A nanobody interface with a DUF2093 protein

A phenylalanine sat on a loop just past a helix of our target, a DUF2093 domain-containing protein from Pseudomonadota, with nanobody side chains gathered around its ring. Every structure and binding effect here was predicted by a model, and none was measured.

The target sequence was: MLNKLGLSGHGEAKVEYLDGDFRIISPGAYVLCAVTGERIPLEQLSLWSVDRQEAYATPQIALERTFPNAAKKKA

The starting nanobody was: QLQLVESGGGLVQAGGSMRLSCAASGTSNTNAMGWHRQAPGKQRELVAKVLNGVTEYDDSVKGRFTISRDNTKNTVYLQMNSLKVEDTAVYYCAAGSITKSSWTYWGQGTQVTVSS

Computed backbone of the complex, before any changes:
Amino acid sequence: MLNKLGLSGHGEAKVEYLDGDFRIISPGAYVLCAVTGERIPLEQLSLWSVDRQEAYATPQIALERTFPNAAKKKA
Amino acid sequence: QLQLVESGGGLVQAGGSMRLSCAASGTSNTNAMGWHRQAPGKQRELVAKVLNGVTEYDDSVKGRFTISRDNTKNTVYLQMNSLKVEDTAVYYCAAGSITKSSWTYWGQGTQVTVSS
């Protein structure tokens, strides 16, 4: 209830994703994983798509989102 | 720039096993490796992939194929077990990037033929 924080940069950052880097548009501490909604601290952010402008929390999520399997048909 | 060379393909009976190799040389800004295959008259399809040690497989090959890496040889492998006639294809090794959502570097391919 009480605001115990006097610090800035706590909320969700707004970020533009680029090839090889990202650019902070609006200050914050984290971005959200596009697939799971999980918070990714900016200092740990390493996986993103430029085309989709999305960040990913784990390599598994990134692989499934970026390079989906060719066939998902049941057997 | 990165060069990829596949080897290990050939003829094998259904139910058999085969191991493909992908030797990498040079440098690149790629963080993912994948094995693709293309059967006659079909589109190329991704069957196995790895990023930062995490592996994933297409459902059609899960449990039968295993992608692995030998860092001392800069080589990525595809172990194929319990092979079926429908696995017949040219197999390609590729290196790609999550950032650009693309497979940028490709080998020339190695033929795998599974006979009944």

We number each chain sequentially, without an antibody scheme. That ring, target Phe67, met binder Leu46, Lys49, Ile98 and Trp103. The binder's CDR2 lay along the target helix at Pro59, Gln60 and Leu63, while CDR3 hydrogen-bonded to the backbone of target Trp48 and Val50. Each mutant was made from, and compared with, the best design so far, the incumbent.

The first mutant, D58S in CDR2, ranked worse. Binder Asp58 had rested against target Asn69 and Ala71 and hydrogen-bonded to the latter's backbone. Serine may have lacked the reach or the charge for this spot, though the model could not place the mutant reliably.

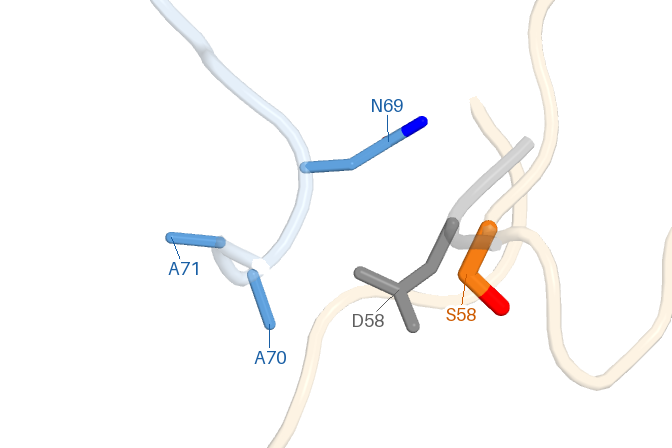
D58S beside target Asn69, Ala70 and Ala71, with the old side chain gray, the new one orange and target residues blue. Dashes in these pictures mark polar contacts in a single prediction; the text follows the consensus of the predictions, so the two can differ.

T99S, in CDR3, ranked about the same. The binder backbone here traded its bond to target Trp48 for bonds to Ser49 and Asp51, keeping Val50, while binder Lys100 lost its salt bridge to target Asp19. Gains and losses perhaps cancelled, and threonine stayed.

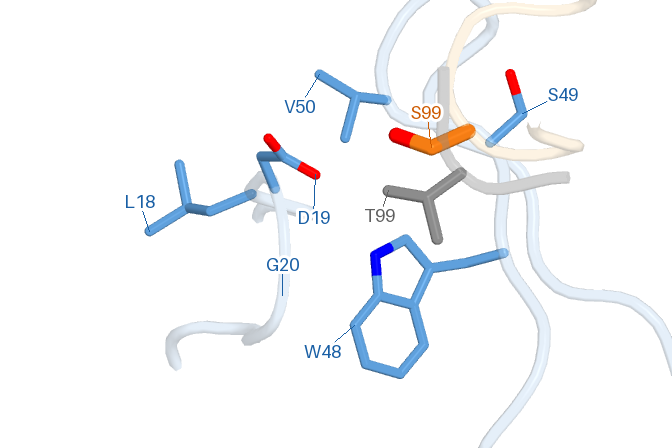
T99S with target Asp19, Trp48, Ser49 and Val50.

L51V/Y57R/S102K was far less likely to bind, by the model. Binder Leu51 had covered target Pro59 and Leu63, the Tyr57 backbone had bonded to target Asn69, and Ser102 had grazed target Phe67. No dependable complex emerged. A shorter hydrophobic side chain or the added positive charge could have been responsible.

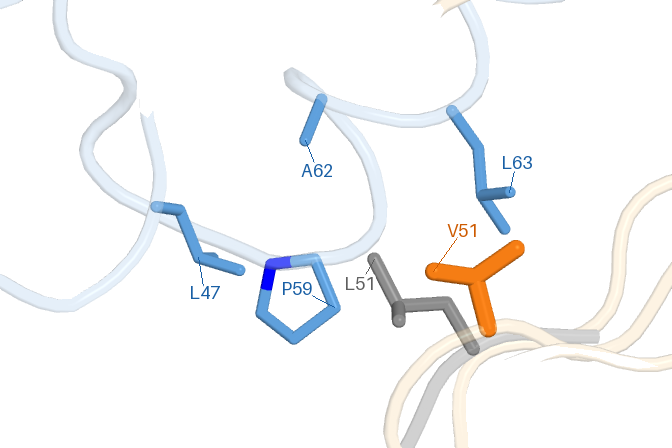
L51V laid onto the earlier design's pose, near target Pro59 and Leu63.

A32F/L51M/E56N ranked far worse. Binder Ala32, in CDR1, had only skimmed target Leu63 and Phe67, Leu51 had leaned on the helix, and Glu56 had hydrogen-bonded to target Gln60. A ring in place of alanine might have crowded the interface, but the mutant's placement was uncertain and the changes could not be separated.

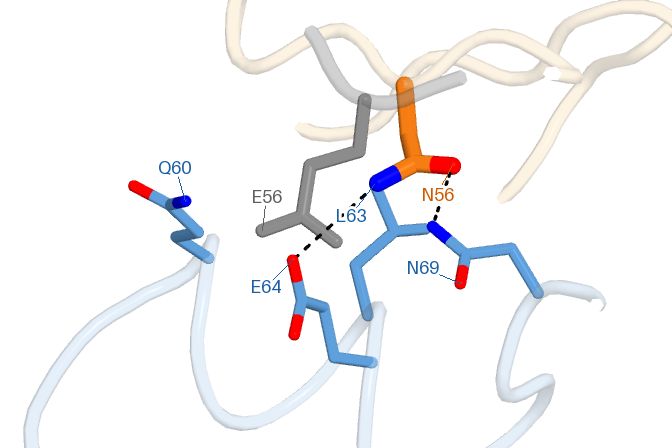
E56N among target Gln60, Leu63, Glu64 and Asn69.

A32Y/K100N/S101K was expected to reduce affinity sharply. Besides enlarging binder position 32, it removed the lysine that had paired with target Asp19 and the serine that had bonded to target Ser49. Any of these could have mattered, and the model found no convincing arrangement.

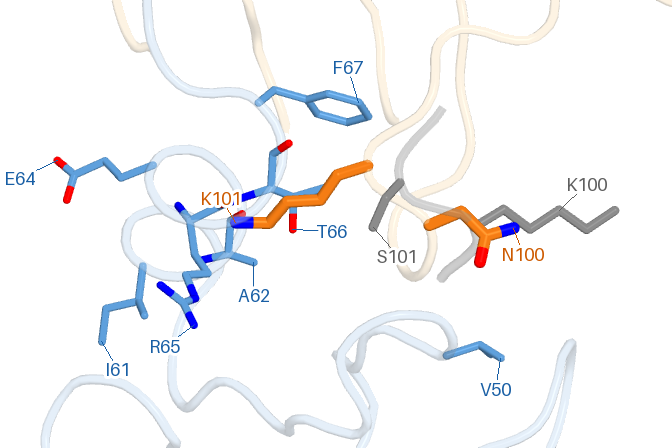
S101K and K100N laid onto the earlier design's pose, with target Val50, Arg65, Thr66 and Phe67.

I98V, in CDR3, ranked better and became the incumbent. Binder Ile98 had nestled among target Tyr56, Ala62, Leu63, Thr66 and Phe67. Valine, a carbon smaller, kept Tyr56 and Ala62, gave up the others and reached Trp48. The smaller branched side chain may have let CDR3 settle more comfortably in this background.

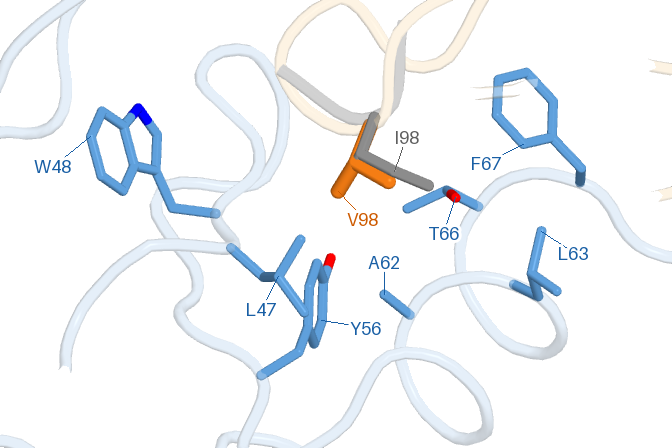
I98V among target Trp48, Tyr56, Ala62 and Phe67.

With N52G/V98I/T99N, the nanobody was less likely to bind, by the model. Glycine surrendered binder Asn52's contact with target Pro59, and isoleucine met target Leu47 and Thr66 but missed Tyr56. Binder Asn99 gained hydrogen bonds to target Asp19, Ser49 and Asp51 while losing the backbone bond to Trp48. The new polar contacts apparently did not repay the losses.

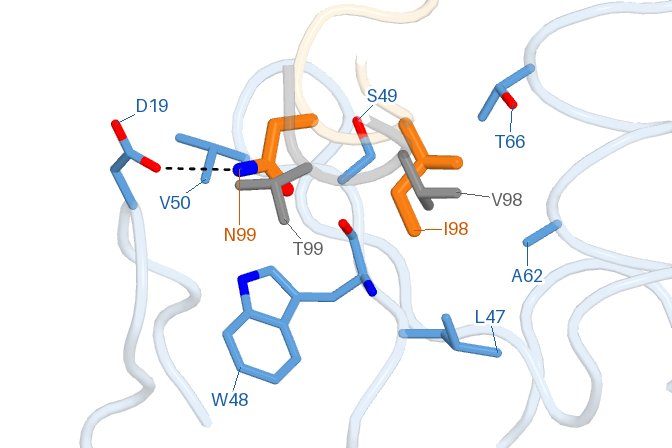
T99N and V98I with target Asp19, Trp48, Val50 and Thr66.

A32L/E56D/V98I was expected to enhance affinity, and all three changes were carried forward. Binder Leu32 lay against target Phe67, as alanine had in the incumbent, and Ile98 left target Trp48 to regain Thr66 and Phe67. Binder Asp56 lost glutamate's bond to target Gln60 but drew back from the like-charged Glu64. Fuller hydrophobic packing and less repulsion were both plausible reasons, though neither was isolated.

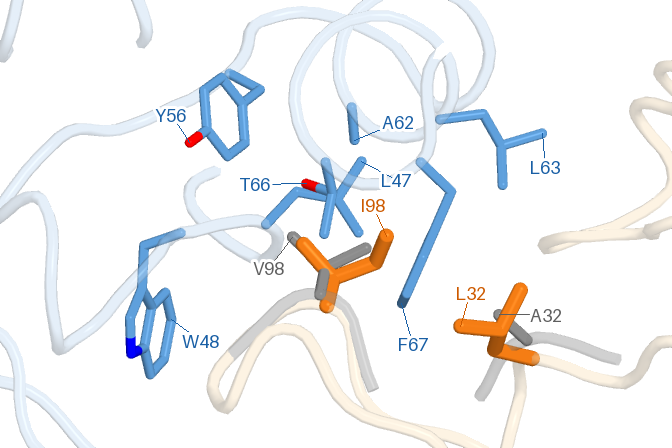
V98I and A32L with target Tyr56, Ala62, Thr66 and Phe67.

The mutant N31L/N52S/S101N ranked far worse. Binder Asn52 had rested on target Pro59, whereas Asn31 and Ser101 had made only glancing contact with the target. Those modest contacts did not explain so large a drop, and the mutant had no trustworthy structure to inspect.

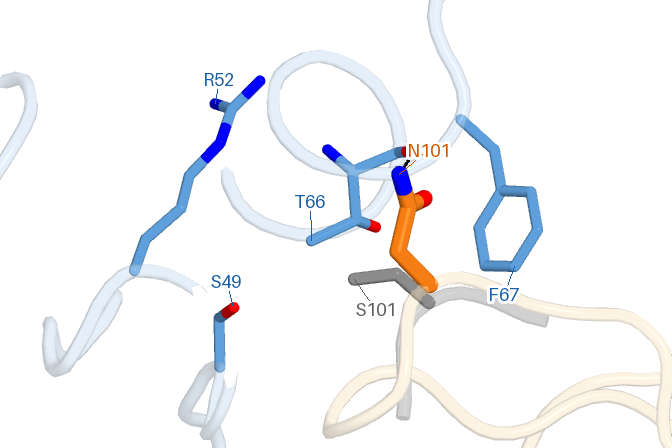
S101N near target Ser49, Arg52, Thr66 and Phe67.

I98V, now made alongside binder Leu32 and Asp56, was far less likely to bind, by the model. Valine held target Tyr56 and Ala62 but let go of Thr66 and Phe67, this time without gaining Trp48. The same change had helped earlier, so the preferred size here seemed to depend on the rest of the binder.

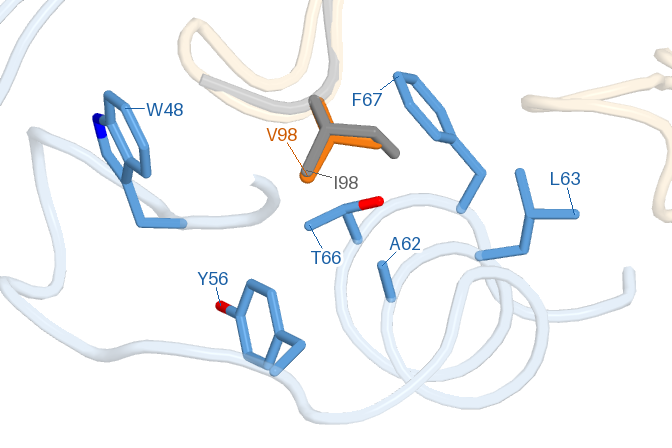
I98V with target Trp48, Tyr56, Ala62, Thr66 and Phe67.

For D58N, the model predicted greatly reduced affinity. The incumbent's Asp58 only brushed target Asn69 and Ala70, and the mutant could not be positioned with confidence. Since asparagine is similar in size but neutral, the charge may have mattered more than those light contacts suggested.

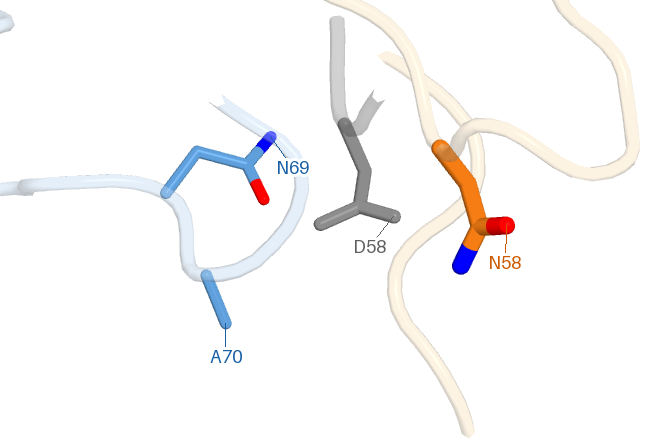
D58N beside target Asn69 and Ala70.

S101P, in CDR3, ranked far worse. Proline pressed against target Thr66, which serine had merely grazed, and binder Thr99 gained a bond to target Asp19. However, binder Lys49 lost its bond to the target Phe67 backbone, and Ile98 left target Tyr56. Proline restricts the backbone and may have shifted the loop's seating.

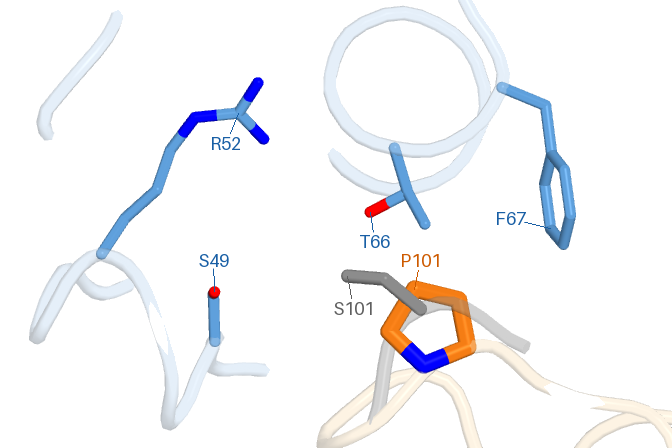
S101P with target Ser49, Arg52, Thr66 and Phe67.

Y57E, in CDR2, was more likely to bind, by the model, and took over as the incumbent. Neither side chain did more than skim target Asn69. Next door, binder Asp58 gained a hydrogen bond to the target Ala70 backbone, while binder Leu51 lost touch with target Leu47. The benefit was probably indirect, perhaps a small adjustment of CDR2.

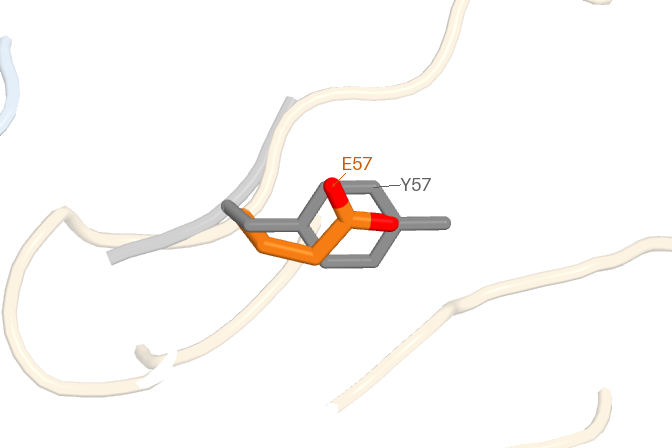
Y57E, with no target residue close enough to be drawn.

L51F was expected to reduce affinity substantially. The binder's new ring kept leucine's contacts with target Pro59 and Leu63 and added Leu47. Yet binder Ile98 lost target Tyr56, and Thr99 lost its backbone bond to target Trp48. Extra bulk in CDR2 seemed to come at the expense of CDR3's fit.

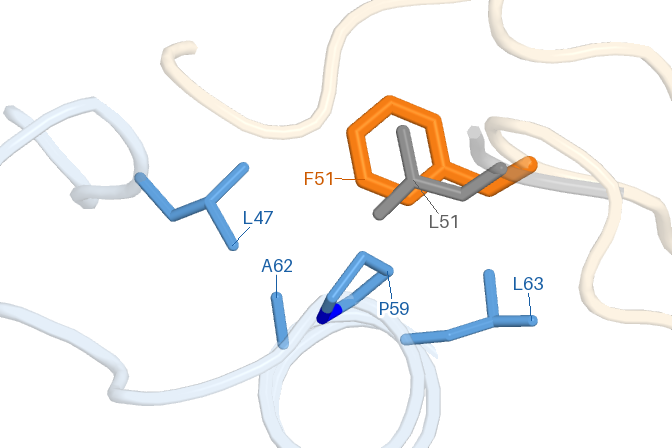
L51F against target Leu47, Pro59, Ala62 and Leu63.

The change I98Y ranked far worse. Binder Ile98 had occupied the largely nonpolar hollow between target Tyr56, Ala62, Thr66 and Phe67. Tyrosine was probably too large or too polar at its tip, although no reliable complex was available to confirm this.

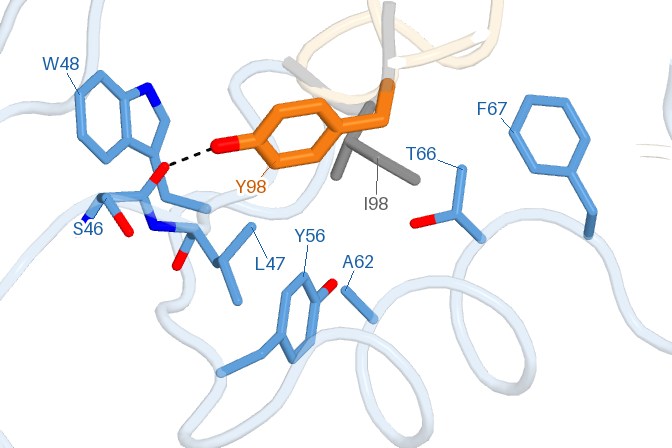
I98Y among target Trp48, Tyr56, Ala62, Thr66 and Phe67.

K49L/S101F/W103I made binding far less likely, by the model, and left the docking uncertain. Binder Lys49 had stretched across target Leu63 and Phe67 and hydrogen-bonded to Asn69 and the Phe67 backbone, bonds a leucine side chain cannot make. Binder Trp103 had also flanked that ring, and the lightly engaged Ser101 became bulky, so no single change could be blamed.

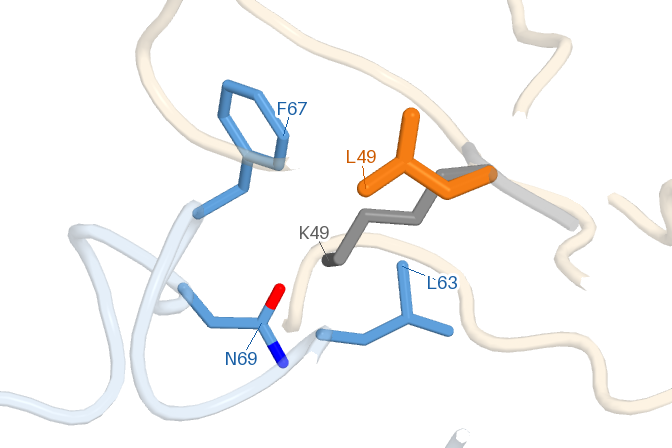
K49L laid onto the earlier design's pose, with target Leu63, Phe67 and Asn69.

From L32V/I98W/T99L, a large loss of affinity was expected. Binder Leu32 had touched target Phe67, Ile98 had filled the hollow, and Thr99 had lain against target Val50. The model settled on no clear arrangement. Crowding by tryptophan would fit the tyrosine result, but the other changes may have contributed.

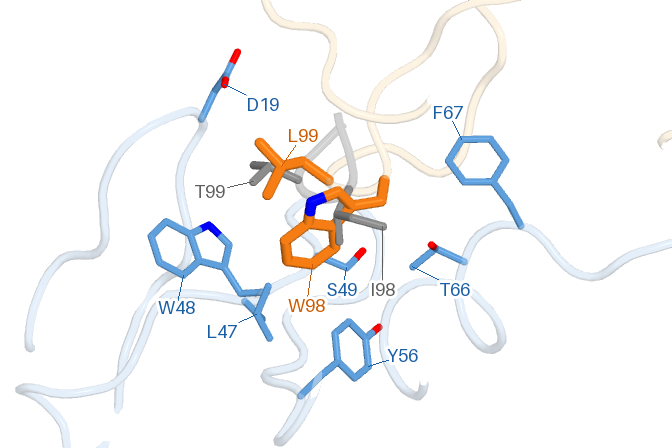
I98W and T99L with target Asp19, Trp48, Tyr56 and Phe67.

D58S, now beside binder Glu57, ranked far worse. Serine lost aspartate's hydrogen bond to the target Ala70 backbone and only brushed Asn69, while binder framework residue Leu46 parted from target Phe67. As before, a neutral residue seemed unable to stand in for the carboxylate.

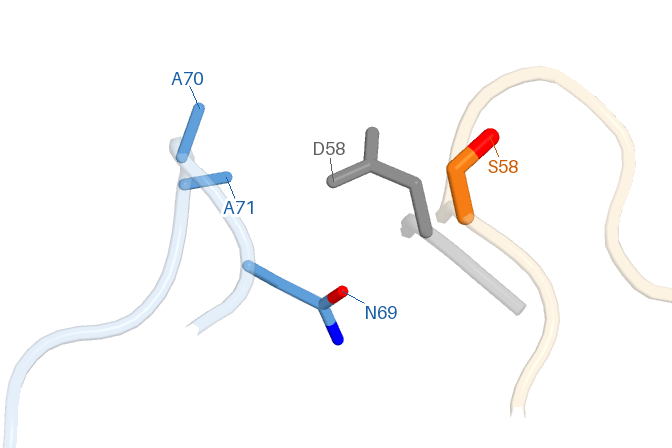
D58S near target Asn69, Ala70 and Ala71.

The best design overall was therefore the Y57E incumbent, which differed from the start by A32L/E56D/Y57E. It ranked far better than the start, and its predicted interface was moderately confident.

Its sequence was: QLQLVESGGGLVQAGGSMRLSCAASGTSNTNLMGWHRQAPGKQRELVAKVLNGVTDEDDSVKGRFTISRDNTKNTVYLQMNSLKVEDTAVYYCAAGSITKSSWTYWGQGTQVTVSS

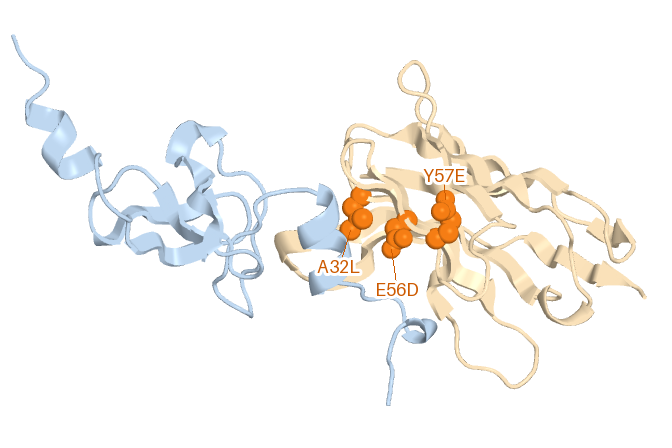
The whole final complex, with the target pale blue, the binder pale orange and the side chains of A32L/E56D/Y57E as orange spheres.

So what did this target want from a binder? The predictions favored a hydrophobic collar around target Phe67, built from binder Leu32, Leu46, Ile98 and Trp103, with Lys49 supplying both a long carbon chain and hydrogen bonds. They favored aliphatic side chains at binder positions 51 and 98: leucine against the target helix, and isoleucine in the hollow once Leu32 and Asp56 were present. In CDR3, the best design kept Thr99's backbone paired with target Trp48 and Val50, and Lys100 opposite target Asp19, though serine at 99 had been tolerated in the starting design.

In CDR2, the predictions favored aspartate at 58, near the backbone of target Ala70 and Ala71, and glutamate over tyrosine at 57. The shorter acid at 56, like leucine at 32, was supported only as part of a combined change. They argued against aromatic bulk at binder 51 or 98, proline at 101 and serine or asparagine at 58, and against assuming that a change that helped in one background would help in another.